# Side-chain choices in an antibody Fv against a Thermococcus TIGR04140 family protein

The target, a TIGR04140 family protein from Thermococcus: MRKKLITAIPPDEVLKIKEISKAKVEIKIREVGLYFGMPRWMVVIDGSDEEVEKFMGVLMRSRAGG

The starting Fv, with heavy and light chains each numbered sequentially: VH: EVQLVQSGAEVKKPGSSVKVSCKASGGSFSSVAYSWVRQAPGQGLEWMGGILPRVDMANYAQKFQGRVTITADESTSTAYMELSSLRSEDTAVYYCARMSENKRDATYSWGQGTLVTVSS VL: NFMLTQPHSVSESPGKTVTISCTRSSGSFRYYGVYWYQQRPGSAPTTVIYRNDKRASGVPDRFSGSIDSSSNSASLTISGLKTEDEADYYCQSNDGFGITEVFGGGTKLTVL

The predicted pose of the binder on its target:
Amino acid sequence: MRKKLITAIPPDEVLKIKEISKAKVEIKIREVGLYFGMPRWMVVIDGSDEEVEKFMGVLMRSRAGG
Amino acid sequence: EVQLVQSGAEVKKPGSSVKVSCKASGGSFSSVAYSWVRQAPGQGLEWMGGILPRVDMANYAQKFQGRVTITADESTSTAYMELSSLRSEDTAVYYCARMSENKRDATYSWGQGTLVTVSS
Amino acid sequence: NFMLTQPHSVSESPGKTVTISCTRSSGSFRYYGVYWYQQRPGSAPTTVIYRNDKRASGVPDRFSGSIDSSSNSASLTISGLKTEDEADYYCQSNDGFGITEVFGGGTKLTVL
């Protein structure tokens, strides 16, 4: 599975989320513009369906309160 | 400083589509997001979706998913919103808006609005 | 995934102070910010406050914004009310997922 998303989460925090999740995924991150004066990054996640969903689960929980 | 000029008012029949344009001038086109917001008569502001032109990625409010398409043409500095399968409740003023390019100043610039009337 | 709740209407006399509230159902205004727009009848909205408490260019200093993290609410305060302040006021915010926006339902300010 290859998943693309736009996020306010900076690259170093995305990489920390990968570490916490222990998901076996490849991640590429690029800055893609400003939204409400803050950078947005496009994150491309490659891996098996299970591993991508594992990463996405941790990502979504880390942002649930905010 | 940035000016957004929208296309003129339209009268449409139910079941048809409308495409509204929003031309930006006075700033860089692709560095910021563009939003589309509508307002039915006597109602509040309703976000429809937006686009980040640098990567040609659009996001839509769930209510409009499947009926709205938002695009951008960098060569003409113009954003577009197309709404299909029109119904009478789609009668509204449609606004485009964009954020300032300054990451420390996140004010919206609003277009003048485009009245779309859907009637038989 | 979140809602912004505003009172439907508020009213106050000229020269007095009014506060318009906006409550966010989830996610903090500290992280995402609140934006306030004024809309007079027949006109496009204009920005009054951006990023919680910053006035847009040309907005009088009698307009101010604030947030309260404990209640996850935002306030637009207008002191020294003038009849020209009679308008609809909308709060708006975003989240960290893509390009997603939500507007409050709007508050009609009447200056009596």

Every structure and outcome here reflects a computed view of the interface, not a laboratory measurement.

## The light-chain loops and heavy CDR-H2 and CDR-H3

The first variant, light G96->A + light I99->P + light E101->L, was predicted to bind more weakly than the starting design, which remained the current lead. Originally, the light G96 backbone hydrogen-bonded to target T7 and A8, light I99 lay against target Y35, and light E101 hydrogen-bonded to that tyrosine. The variant could not be placed reliably on the target, so contacts could not show which replacement hurt.

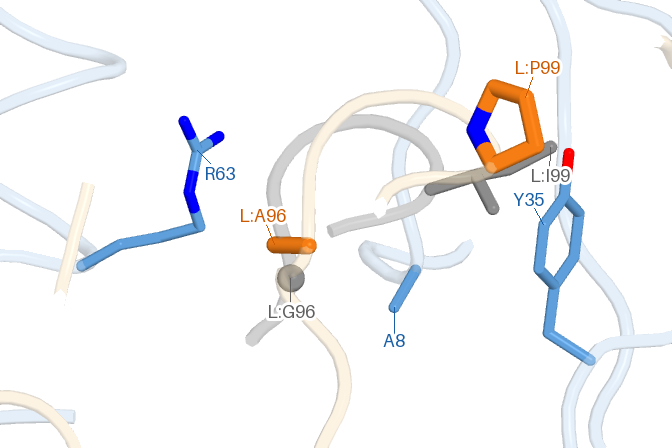
Light G96->A and light I99->P beside target A8, Y35 and R63, with old side chains gray, new ones orange and target residues blue. Here and below, any dashes link polar atoms that lie close in one sampled model; the description keeps to bonds found in a majority of the models.

Modelling of light Y31->M gave essentially unaltered binding. The tyrosine had only grazed target M38, whereas the methionine rested on target G66, and the light I99 backbone gained a hydrogen bond to target Y35. These shifts brought no clear advantage, and the replacement was dropped.

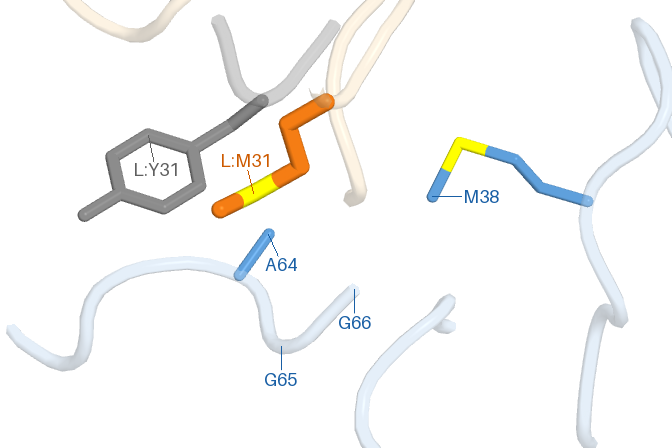
Light Y31->M beside target M38, A64, G65 and G66.

For the heavy M57->F + heavy M99->L variant, predicted binding strength grew, and it became the current lead. Heavy M57 had touched target I6 and M42; the phenylalanine lay along target strand residues L5 and I6. Heavy L99 kept the methionine's contact with target F36 and added target Y35. Elsewhere, heavy L52 shifted from target V32 to I6. Less flexible hydrophobic side chains may suit these nonpolar surfaces, although neither replacement was tested alone.

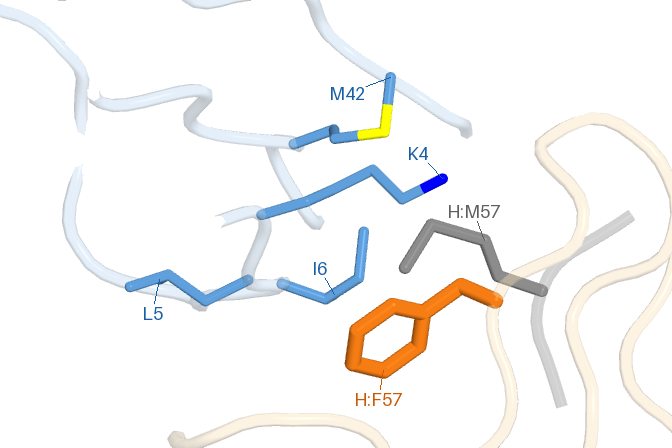
Heavy M57->F beside target K4, L5, I6 and M42.

With heavy R54->Y + light D95->S, predicted binding held roughly steady, and neither replacement was kept. Arginine and tyrosine alike only brushed target R30. Light position 95 lost its backbone hydrogen bond to target R40, while light S26 gained a bond to the target G65 backbone, perhaps in compensation.

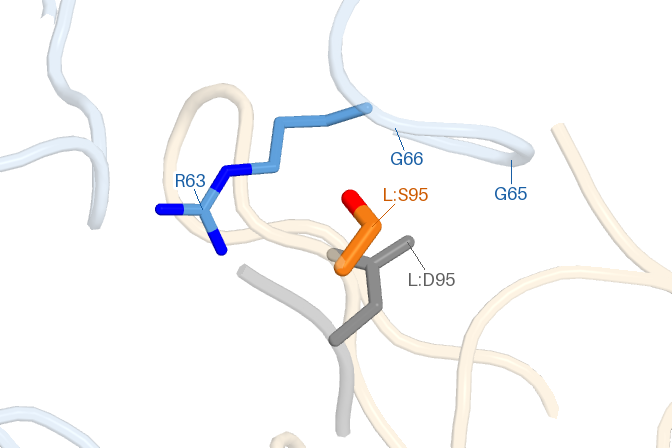
Light D95->S beside target R63, G65 and G66.

For heavy R104->L + light Y35->M, the computed verdict was a loss, and the current lead stood. Heavy R104 had made no consistent target contact, whereas light Y35 had packed against target F36. Removing that aromatic pairing is a plausible cause, but the replacements came together and gave no trustworthy structure.

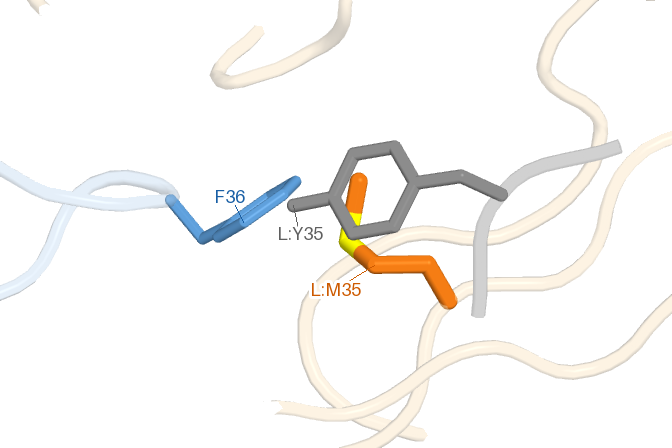
Light Y35->M beside target F36.

The predicted effect of light Y32->F on binding was about null, so the tyrosine stayed. Without its hydroxyl, the ring no longer held its contact with target M38, while heavy K103 picked up target L34. The lost contact therefore seemed minor or easily offset.

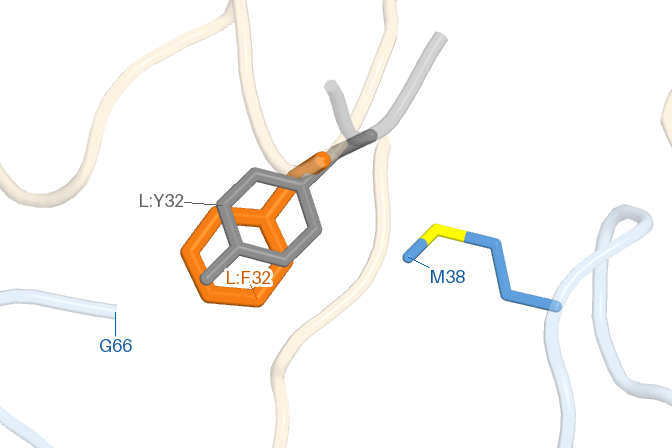
Light Y32->F beside target M38 and G66.

## CDR-L3 and the heavy-chain contacts along the target strands

The heavy S31->N + light G96->V + light I99->P variant was predicted to bind far more strongly than the current lead, and took its place. Heavy S31 had lacked a stable contact; asparagine packed against target L34 and hydrogen-bonded to its backbone. Light V96 kept glycine's backbone bond to target A8, added bonds to target T7 and R40, and packed against target I9 and R63. Light P99 lay on target Y35, as isoleucine had. Heavy E101 also gained contacts with target F36 and G37.

Valine may fill space that glycine left empty, and proline may stiffen the loop, but the credit belongs to the group. The same proline had appeared in the first variant, a reminder that a combined result does not judge each member.

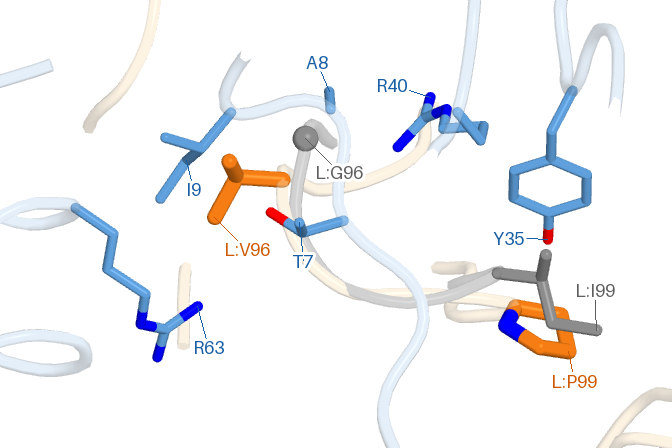
Light G96->V and light I99->P beside target T7, A8, I9, Y35, R40 and R63.

Modelling of heavy N31->L + heavy R54->V indicated impaired binding, and the pair was discarded. In the current lead, heavy N31 and R54 hydrogen-bonded to the backbone of target L34 and V32, respectively. Leucine made no lasting contact, and valine only skimmed target R30 and V32. This stretch of target backbone probably favors polar partners, since aliphatic side chains cannot hydrogen-bond to it.

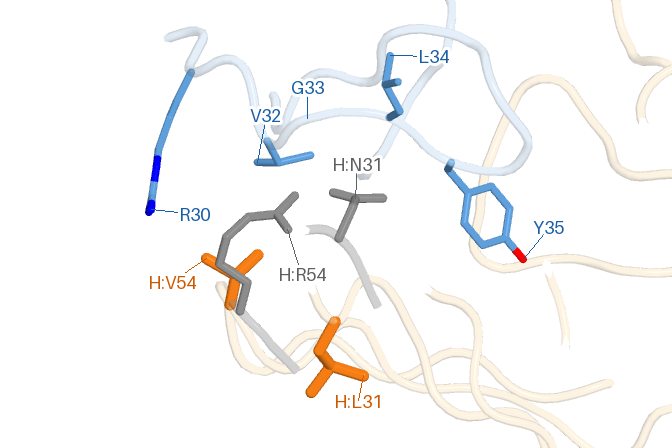
Heavy N31->L and heavy R54->V beside target R30, V32, G33 and L34.

For light Y31->R + light D95->G + light V96->A, predicted binding strength shrank, leaving the current lead in place. Light R31 still touched target M38 and formed a salt bridge with target E13. However, light G95 gave up aspartate's salt bridge with target R63 and the backbone bond to target R40. Light A96 kept backbone bonds to target T7 and A8 but lost valine's contacts with target I9, R40 and R63. The new charge pair apparently could not repay these losses.

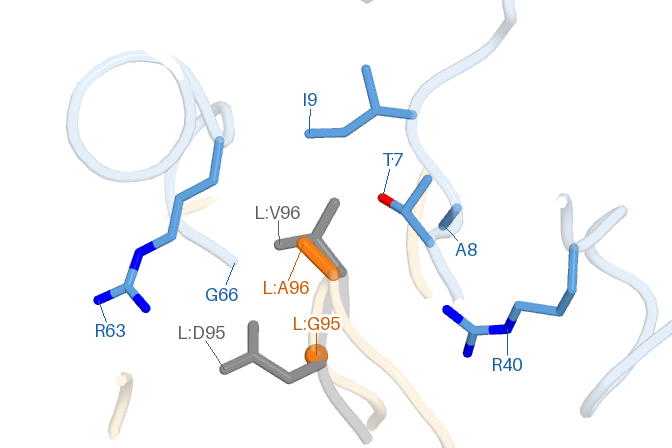
Light V96->A and light D95->G beside target T7, A8, I9, R40 and R63.

With heavy F57->M + light V96->G, predicted binding weakened sharply, so both reversions were rejected. Heavy F57 had covered target K4, L5, I6 and M42, and light V96 had engaged target T7 through I9, R40 and R63. No dependable arrangement emerged for the variant. One or both residues probably helped to seat the Fv, but their shares could not be separated.

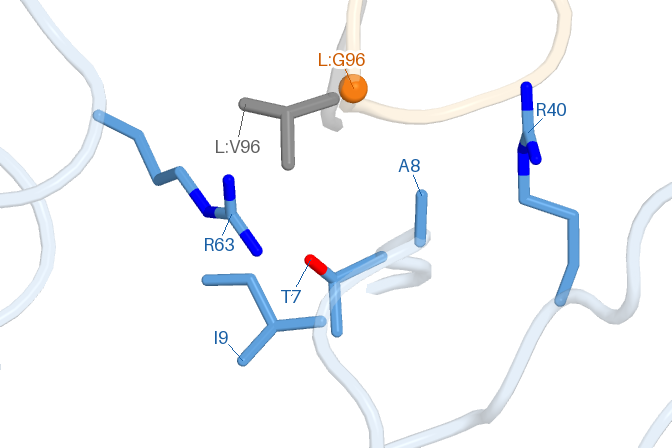
Light V96->G beside target T7, A8, I9, R40 and R63.

## Around target L34, Y35 and F36

The computed verdict on heavy R54->Q + heavy E101->S + heavy Y108->F was a loss, and none was carried forward. Heavy E101 had lain along target L34, Y35 and F36 and hydrogen-bonded to the target backbone from Y35 to G37. Serine, presumably too short, made no steady contact. Heavy Q54 lost arginine's bond to the target V32 backbone, while heavy F108 still met target F36. The contacts pointed toward the polar replacements without clearing the phenylalanine.

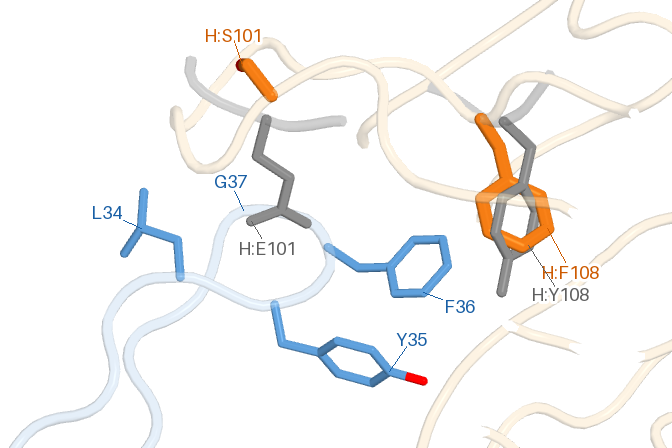
Heavy E101->S and heavy Y108->F beside target L34, Y35, F36 and G37.

The predicted effect of light T100->I on binding was favorable, and this variant became the current lead. Threonine and isoleucine both hydrogen-bonded to target Y35 through their backbone. Elsewhere, light Y32 gained contact with target M38, and heavy L99 lost contact with target Y35. These contacts did not explain the gain; a more hydrophobic side chain may have supported the loop from within the Fv.

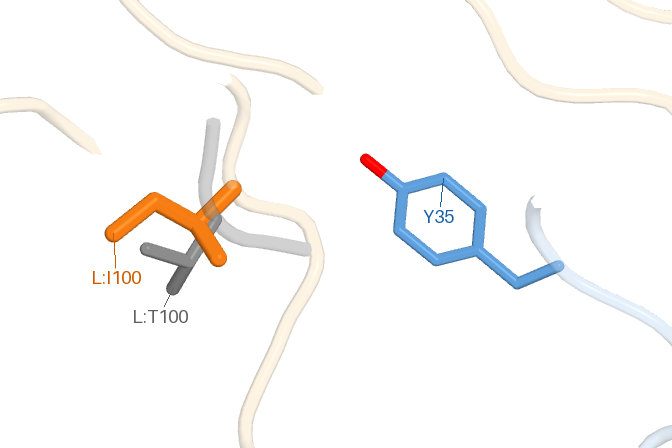
Light T100->I beside target Y35.

The heavy Y108->L variant was predicted to bind far more weakly than the current lead and was set aside. Leucine still touched target F36, but heavy E101 stopped packing there, and heavy N31 lost its packing and hydrogen bond with target L34. The broad aromatic ring may therefore help position the heavy-chain loops. Keeping a contact is not the same as keeping a residue's role.

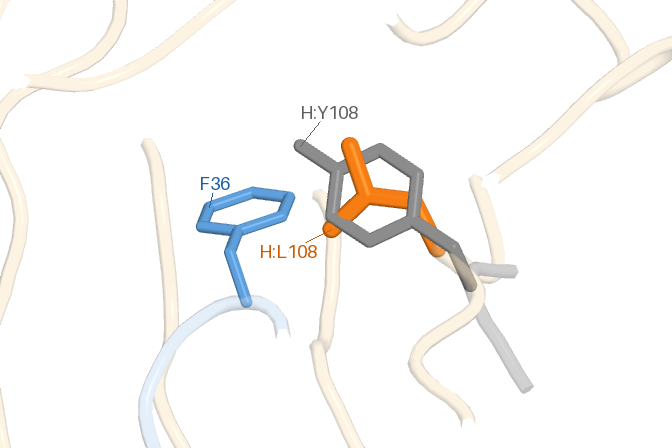
Heavy Y108->L beside target F36.

Modelling of heavy R54->K + heavy Y108->I + light E101->A showed severely impaired binding, and the current lead stood. Lysine rested on target V32 without arginine's bonds to the target V32 and L34 backbone, despite sharing its charge. Heavy I108 still touched target F36, whereas light A101 traded that contact for a backbone bond to target Y35. Heavy N31 now bonded to target L34 only through its own backbone. Losing the heavy Y108 ring could account for much of the drop, though it was not isolated here.

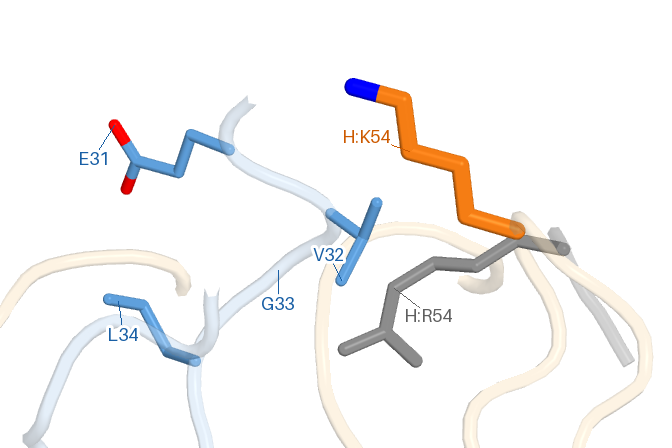
Heavy R54->K beside target E31, V32, G33 and L34.

For the heavy N31->H variant, predicted binding strength fell, so asparagine was retained. Histidine preserved the packing against target G33 and L34 but not the hydrogen bond to the target L34 backbone. This single replacement suggested that polarity alone was insufficient, and that the reach and geometry of the amide mattered.

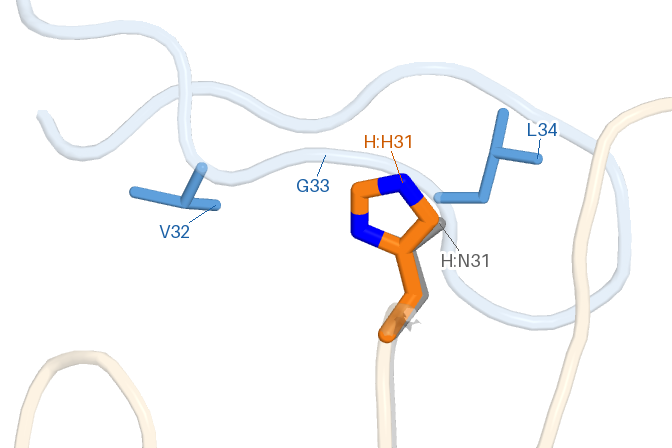
Heavy N31->H beside target V32, G33 and L34.

## The target helix and the packing around target F36

With heavy Y108->I + light S26->Y + light F97->L, predicted binding weakened greatly, and the variant was dropped. Light F97 had spanned target L5, T7, I9, R63 and the helix residues L59 and M60; the smaller leucine reached only target T7, L59 and M60. Light Y26 merely grazed target R63 and A64, where serine had no regular contact. Heavy I108 stayed on target F36, but heavy L52 and E101 stopped packing against target Y35. Either lost ring could have contributed.

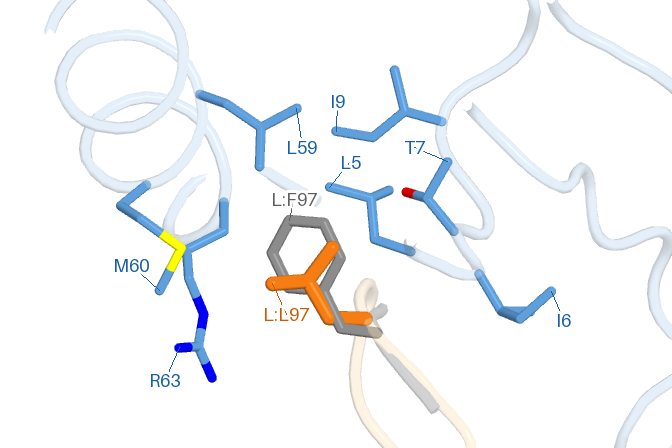
Light F97->L beside target L5, T7, I9, L59, M60 and R63.

For heavy K103->F + heavy Y108->L, the computed verdict was a large loss, leaving the current lead unchanged. Heavy F103, like the lysine, hardly reached the target. Heavy L108 touched target F36, but heavy E101 lost its packing against target Y35 and F36 and its bond to the latter's backbone. The resemblance to heavy Y108->L alone made the leucine the likelier cause.

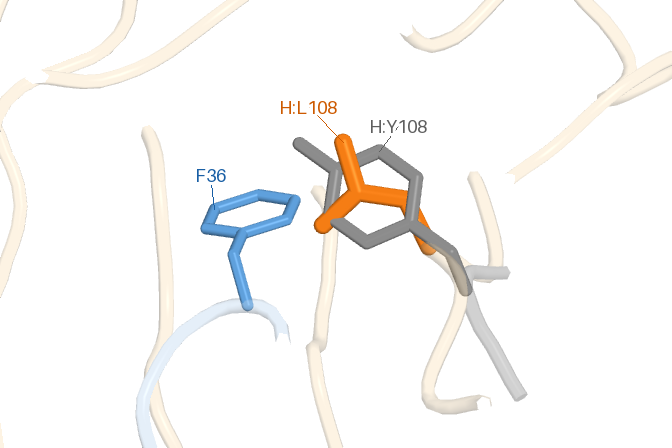
Heavy Y108->L beside target F36.

## The whole interface

The best design carried heavy S31->N + heavy M57->F + heavy M99->L + light G96->V + light I99->P + light T100->I, and was predicted to bind far more strongly than the starting Fv.

Its sequence: VH: EVQLVQSGAEVKKPGSSVKVSCKASGGSFSNVAYSWVRQAPGQGLEWMGGILPRVDFANYAQKFQGRVTITADESTSTAYMELSSLRSEDTAVYYCARLSENKRDATYSWGQGTLVTVSS VL: NFMLTQPHSVSESPGKTVTISCTRSSGSFRYYGVYWYQQRPGSAPTTVIYRNDKRASGVPDRFSGSIDSSSNSASLTISGLKTEDEADYYCQSNDVFGPIEVFGGGTKLTVL

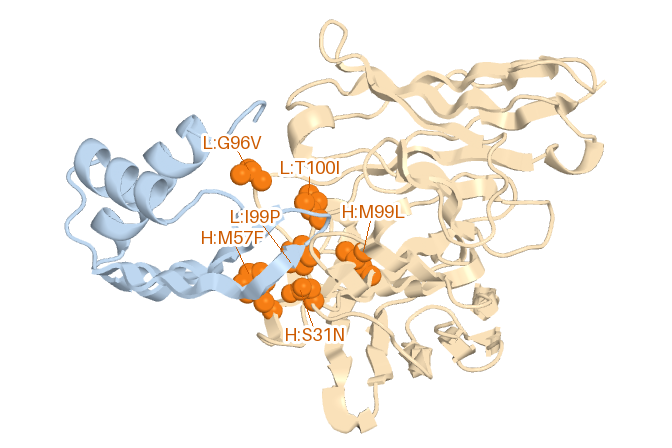
The final complex, with the target pale blue, the binder pale orange and side chains that differ from the start as orange spheres.

The predictions favored surrounding target F36 with heavy L99, heavy Y108 and light Y35, with light P99 against target Y35. They also favored aromatic rings at heavy 57, on the target strand from K4 to I6, and at light 97, reaching the target helix. Branched hydrophobic residues suited light 96 (valine) and light 100 (isoleucine). Among polar residues, they favored heavy N31, R54 and E101 bonding to the target backbone between V32 and G37, and light D95 pairing with target R63.

Single replacements supported heavy N31, heavy Y108 and light I100; the other preferences were inferred from combinations. Above all, the predictions argued against leucine or isoleucine at heavy 108. They also discouraged shrinking light 95 through 97, or giving up side chains that hydrogen-bond to the target backbone, even for ones that still touch the target.